User: The target is a bacterial BppU N-terminal domain-containing protein: MKPAKTKLTIFQGATFRKRFTWYSPGGTQPIDLTGCTARMQVRLEIDDPAVLLDLTTENGGITLGGVAGTVDLLVSDTDTSHISWDTGVFDLEIKFANGDVVRMVYGPVVVSPEVTRSA

The starting nanobody, numbered sequentially: QVQLVESGGALVQPGGSLRLSCAASGFTLSSYDVRWYRQAPGKEREWVAGIDGGDGGTSYEDSVEGRFTISRDDARNTVYLQMNSLKPEDTAVYYCAAHESPLLPGSKSYWGQGTQVTVSS

Modelled complex:
Amino acid sequence: MKPAKTKLTIFQGATFRKRFTWYSPGGTQPIDLTGCTARMQVRLEIDDPAVLLDLTTENGGITLGGVAGTVDLLVSDTDTSHISWDTGVFDLEIKFANGDVVRMVYGPVVVSPEVTRSA
Amino acid sequence: QVQLVESGGALVQPGGSLRLSCAASGFTLSSYDVRWYRQAPGKEREWVAGIDGGDGGTSYEDSVEGRFTISRDDARNTVYLQMNSLKPEDTAVYYCAAHESPLLPGSKSYWGQGTQVTVSS
Repeated sequence: MKPAKTKLTIFQGATFRKRFTWYSPGGTQPIDLTGCTARMQVRLEIDDPAVLLDLTTENGGITLGGVAGTVDLLVSDTDTSHISWDTGVFDLEIKFANGDVVRMVYGPVVVSPEVTRSA
Repeated sequence: QVQLVESGGALVQPGGSLRLSCAASGFTLSSYDVRWYRQAPGKEREWVAGIDGGDGGTSYEDSVEGRFTISRDDARNTVYLQMNSLKPEDTAVYYCAAHESPLLPGSKSYWGQGTQVTVSS
């Protein structure tokens, strides 16, 4: 299964929310995510050892929708306000109950800086 | 010792109200993003409401907006979830979690053990 490519745009100082719905081939049935976990990391480049963002089902950055096949990303406005980088790359992996790990989506991340700041 | 403890779950009739508490010891809740989640029998855990660290910005899942209110008492190091107009579909174990900002490897997340809310006639 080939991961989808997409671009994420984060506005510094604003809450970032993004919903993906993952469909089986043919596009009519959501993939059941019951019992799955997920992880998304952002880096400056694929080979960069530094992780800029680490979203998981365990740390509240990702919430899975079970039979609905939804993957909800959440980065709080507190987190986005502290972002110091302007571009990066991400991928998002789903771990199934049987232990299989599948890359669902990948691509660039762009951060739009805020002008208005509290401090 | 670090702890996050939920309380206030009970059996209530439809249309009733409950107030859940999420009390922290060993760390300061106001510097963490606090989220309420719930898990109904046979379903995945879902996000319900959140209050952000620092400025206290609040957010709600669509099905509870207007019925639930999240708040924080910094003096008591406690977050509350006021639940009004409860419906049978609100029946779940409710979990409180505190997530350290920013979300990086090594950032801490603390989870409570949950409190049962049952809405039944």

All structures and binding changes here are computed predictions, not observations.

How does changing nanobody serine 101 to asparagine affect affinity?

Reply: This candidate is predicted to fall short of the starting design, which remains the parent. Neither can be placed reliably on the target, so contacts cannot explain the difference.

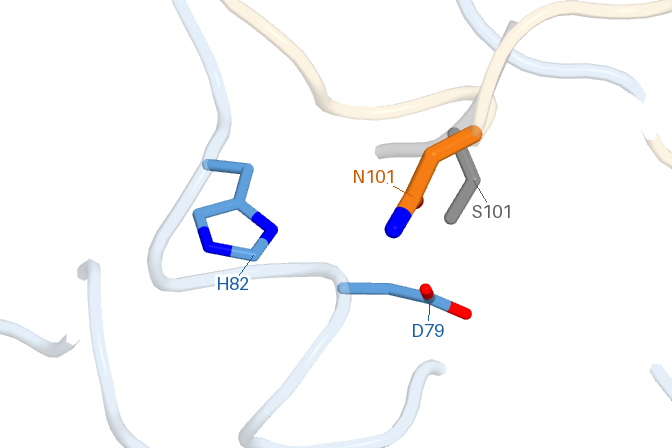
Serine 101 to asparagine near target Asp79 and His82, with the old side chain gray, the new one orange and target residues blue. The close-ups each come from a single predicted structure, whose polar contacts are dashed; a bond that most other predictions lack is treated as absent in the text.

User: Is it an improvement to change arginine 35 to leucine, leucine 103 to glutamate and serine 109 to tyrosine?

Reply: No, the prediction is a regression. The binding arrangement stays uncertain, leaving no structural explanation.

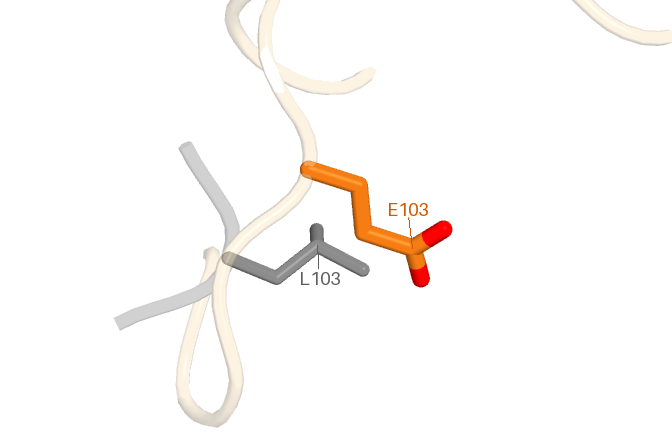
Leucine 103 to glutamate in close-up.

User: Do aspartate 33 to arginine and glycine 54 to serine make a stronger binder?

Reply: Yes, it is predicted to be stronger, and it becomes the parent. A defined complex emerges, in which Arg33 in the nanobody's CDR1 forms a salt bridge with target Asp79, while Ser54 in CDR2 makes no lasting contact. Trading negative for positive charge opposite an aspartate plausibly helps, although the two replacements are not separated.

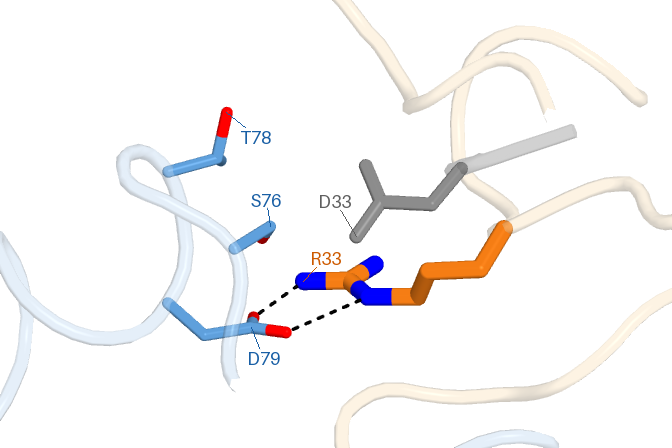
Aspartate 33 to arginine, with target Ser76, Thr78 and Asp79.

User: Is affinity gained or lost with histidine 99 to serine and serine 107 to tyrosine?

Reply: Much predicted affinity is lost. In the parent's CDR3, His99 hydrogen-bonds to the target's Glu58 backbone and rests against its Asn59 and Gly60, while Ser107 only grazes that asparagine. The candidate has no dependable placement. Serine may be too short to replace histidine, or tyrosine too bulky.

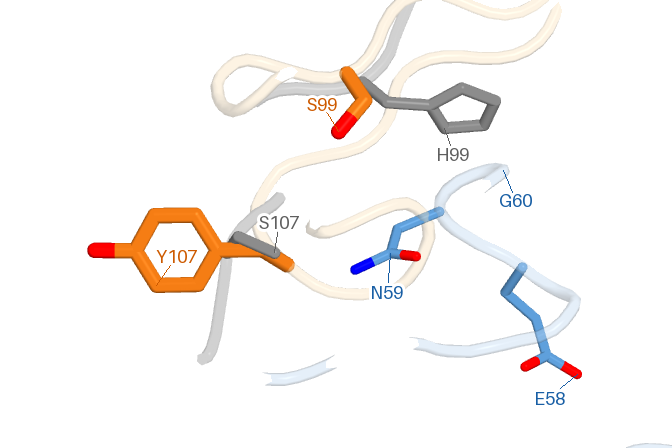
Histidine 99 to serine and serine 107 to tyrosine, with target Glu58, Asn59 and Gly60.

User: How does histidine 99 to asparagine, alone, compare with the parent?

Reply: It falls short in predicted affinity, and its position on the target becomes uncertain. Asparagine can still donate hydrogen bonds, which suggests that the histidine ring's reach and fit against target Glu58 through Gly60 also matter.

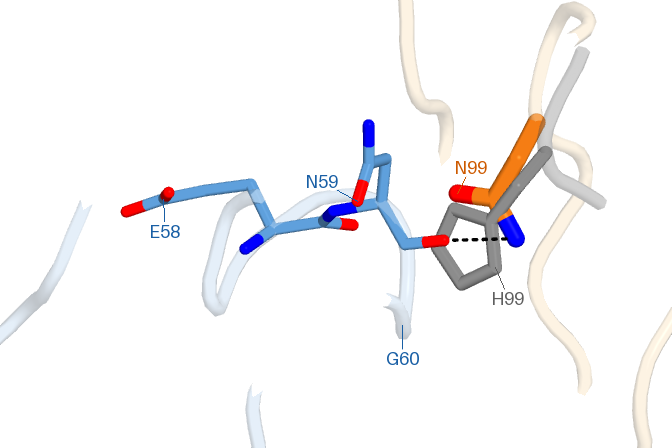
Histidine 99 to asparagine, with target Glu58, Asn59 and Gly60.

User: Do arginine 33 to alanine and serine 101 to valine improve binding?

Reply: No, they give a large computed regression. The parent's Arg33 and Ser101 both engage target Asp79, through a salt bridge and a hydrogen bond respectively. Neither nonpolar replacement can do that, which may be why no clear complex forms, but their shares of the loss are unknown.

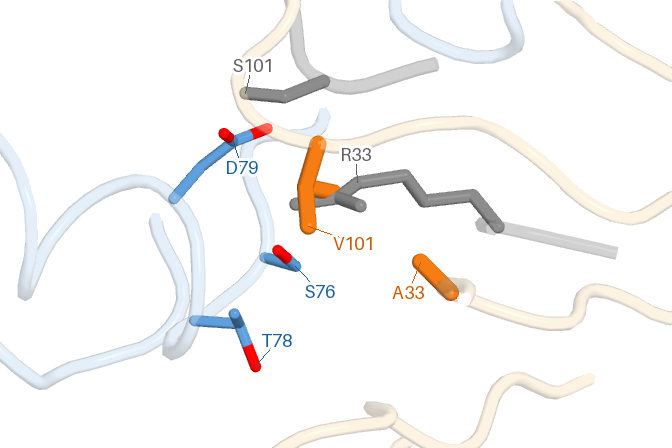
Arginine 33 to alanine and serine 101 to valine, with target Ser76, Thr78 and Asp79.

User: Is binding stronger with aspartate 52 to tyrosine and serine 109 to tryptophan?

Reply: No, it is expected to be far weaker. The parent's Asp52, in CDR2, hydrogen-bonds to target Ser76, and its Ser109, in CDR3, to the target's Glu58 backbone. The candidate sheds a negative charge near target Asp77, yet finds no settled orientation. Large aromatic groups may fit poorly at one or both of these polar contacts.

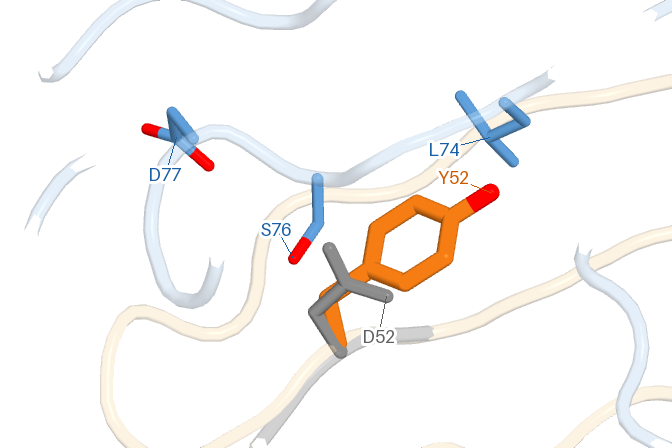
Aspartate 52 to tyrosine, with target Leu74, Ser76 and Asp77.

User: Explain whether histidine 99 to lysine with leucine 103 to valine gains or loses affinity.

Reply: It loses modelled affinity heavily. The parent's Leu103, in CDR3, nestles against target Leu53, Asp79, His82 and Ile83. Valine may not reach this partly hydrophobic patch, and lysine lacks the ring that nanobody His99 offers target Asn59 and Gly60. With no trustworthy candidate complex, either explanation is tentative.

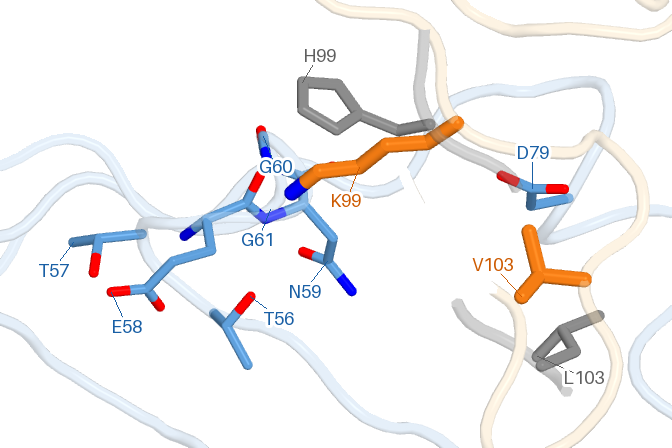
Histidine 99 to lysine and leucine 103 to valine, with target Thr56 through Gly61 and Asp79.

User: How does aspartate 52 to glutamate with leucine 103 to glycine compare?

Reply: It is predicted to fall far short of the parent, and its binding geometry is unresolved. Glycine removes the side chain lying against target His82 and Ile83 and may loosen the loop. Glutamate keeps the charge, but its extra length could misalign the hydrogen bond to target Ser76.

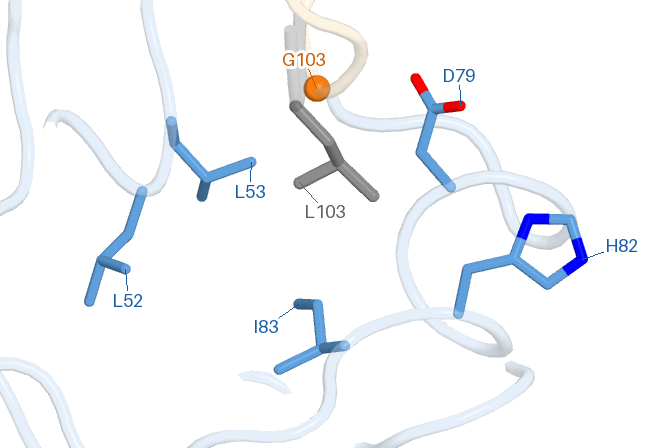
Leucine 103 to glycine, with target Leu53, Asp79, His82 and Ile83.

User: Are arginine 33 to asparagine, leucine 103 to aspartate and proline 105 to arginine an improvement?

Reply: No, a large regression is predicted, without a reliable complex. Asparagine cannot keep the salt bridge to target Asp79, and aspartate puts a like charge where leucine meets that same residue. The parent's Pro105 only brushes target Val51, though it may shape CDR3. Any of the three could contribute.

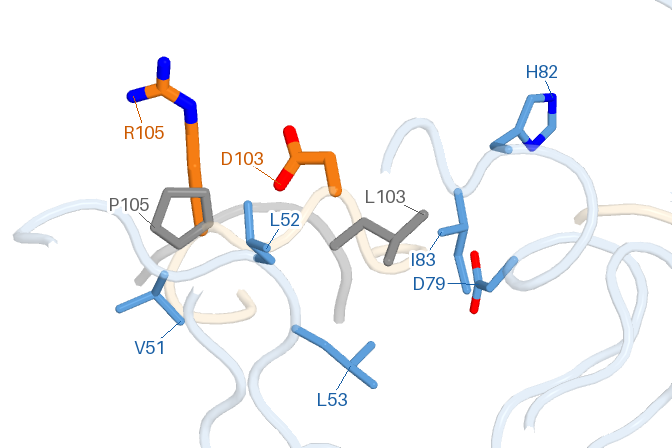
Leucine 103 to aspartate and proline 105 to arginine, with target Val51, Leu53, Asp79, His82 and Ile83.

User: Does serine 59 to leucine make a stronger binder?

Reply: Yes, far stronger by prediction, and this becomes the parent. In CDR2, Ser59 scarcely reaches target Arg17, whereas Leu59 sits against target Leu74, probably shielding nonpolar surface from water. Nanobody Asp52 also gains a hydrogen bond to target Thr78, suggesting a better-seated loop.

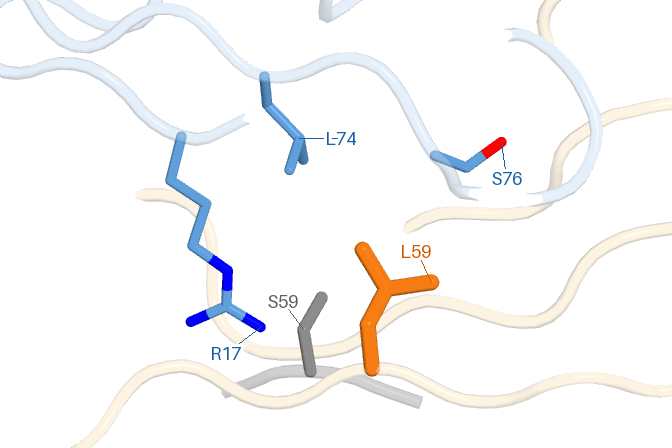
Serine 59 to leucine, with target Arg17, Leu74 and Ser76.

User: Does glycine 57 to threonine gain or lose affinity?

Reply: It loses a great deal of computed affinity. Gly57 in CDR2 has no consistent contact, while Thr57 presses against target Asp77. The hydrogen bond to target Thr78 passes from nanobody Asp52 to Asp55, and framework Trp111 loses its bond to the target's Glu58 backbone. The branched side chain seems to add a contact at the cost of shifting others.

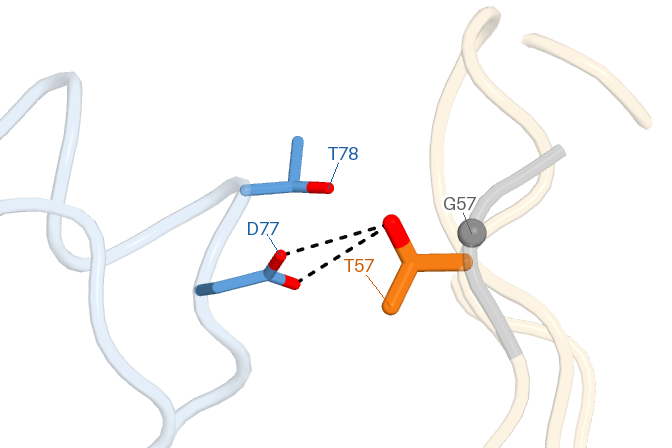
Glycine 57 to threonine, with target Asp77 and Thr78.

User: How does a candidate with proline 102 to leucine, leucine 103 to isoleucine and serine 109 to threonine compare?

Reply: Its expected affinity falls far below the parent's, with no well-defined binding mode. The parent's Pro102 fits against target Leu53, Leu55 and Asp79 and shares a backbone hydrogen bond with target Asp54. Losing its ring may reshape CDR3. The other replacements add branching near the backbone, possibly disturbing Leu103's fit against target His82 and Ile83 or Ser109's bond to the target's Glu58 backbone.

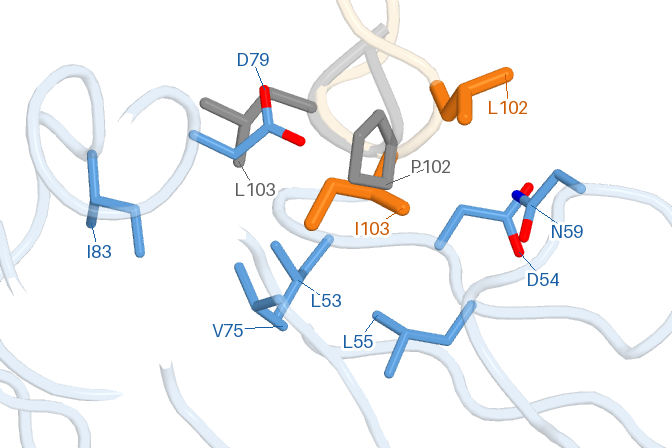
Proline 102 to leucine and leucine 103 to isoleucine, with target Leu53, Asp54, Leu55, Asp79 and Ile83.

User: Do aspartate 55 to asparagine, glycine 57 to asparagine and serine 107 to glycine improve binding?

Reply: Yes, an improvement is predicted, and all three carry forward. In CDR2, Asp55 only skims target Thr78, whereas Asn55 lies against it and forms a hydrogen bond. Asn57 adds a hydrogen bond to target Asp77 that neither glycine nor threonine makes. Gly107 gives up a faint contact with target Asn59. Neutral amides plausibly suit this acidic stretch, but no replacement can take sole credit.

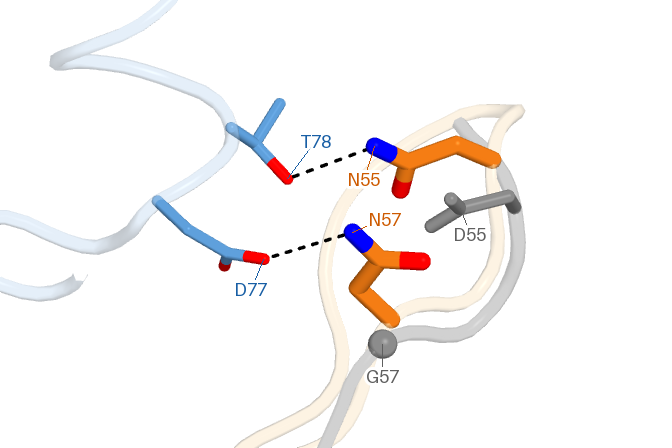
Aspartate 55 to asparagine and glycine 57 to asparagine, with target Asp77 and Thr78.

User: Is binding stronger with asparagine 55 to glycine?

Reply: No, it is modelled as weaker. Glycine loses both the hydrogen bond and the close fit with target Thr78. Nanobody Asn57 and Leu103 gain packing against target Asp77 and Leu53 respectively, apparently too little to compensate.

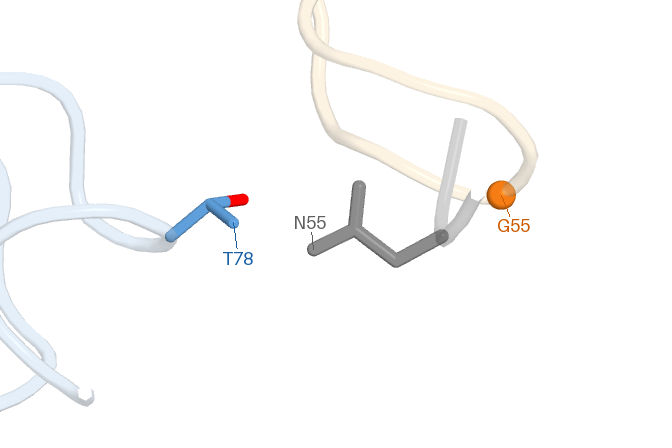
Asparagine 55 to glycine, with target Thr78.

User: Does aspartate 52 to histidine gain or lose affinity?

Reply: Predicted affinity drops sharply. His52 still touches target Thr78, but trades aspartate's hydrogen bonds to target Ser76 and Thr78 for one to Asp79, which loses its contacts with nanobody Ser101 and Leu103. Elsewhere, nanobody Arg35 bonds to the target's Gly60 backbone, and framework Glu44 reaches target Thr34 and Gly35. This rearrangement apparently costs more than is gained by removing the like charge near target Asp77.

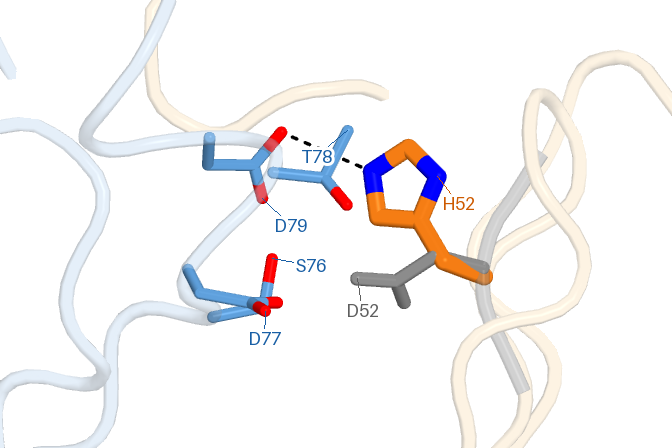
Aspartate 52 to histidine, with target Ser76 through Asp79.

User: Which design is best overall?

Reply: The current parent, predicted to bind far better than the start, carries Arg33, Ser54, Asn55, Asn57, Leu59 and Gly107: QVQLVESGGALVQPGGSLRLSCAASGFTLSSYRVRWYRQAPGKEREWVAGIDGSNGNTLYEDSVEGRFTISRDDARNTVYLQMNSLKPEDTAVYYCAAHESPLLPGGKSYWGQGTQVTVSS

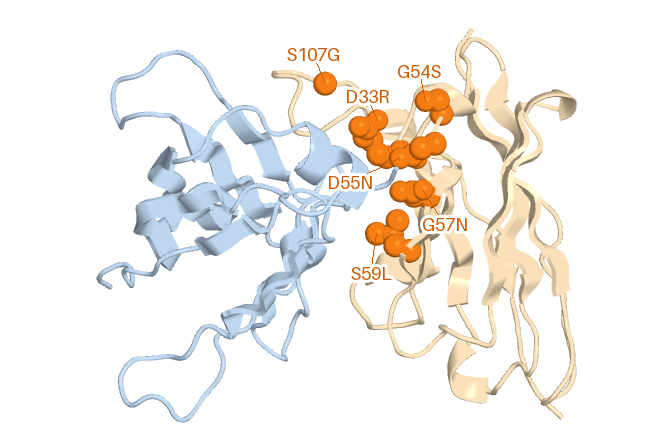
The final complex, with the target pale blue, the nanobody pale orange and side chains that differ from the start as orange spheres.

User: What does this target want from a binder?

Reply: The predictions favor a positive charge, Arg33, facing target Asp79, with compact hydrogen-bonding side chains, Asp52, Asn55, Asn57 and Ser101, along target Ser76 through Asp79. They also favor nonpolar groups of the right shape: Leu59 against target Leu74, Pro102 against target Leu53 and Leu55, and Leu103 against target His82 and Ile83.

In the final model, nanobody His99 and Trp111 bond to the target's backbone at Asn59 and Glu58 respectively, while framework Trp47, Tyr60 and Asp62 engage target Arg17, although these framework residues are never varied.

The predictions disfavor histidine at nanobody position 52, glycine at 55, threonine at 57 and asparagine at 99. They also discourage replacing Arg33, Pro102, Leu103 or Ser109, though that evidence comes only from combined replacements.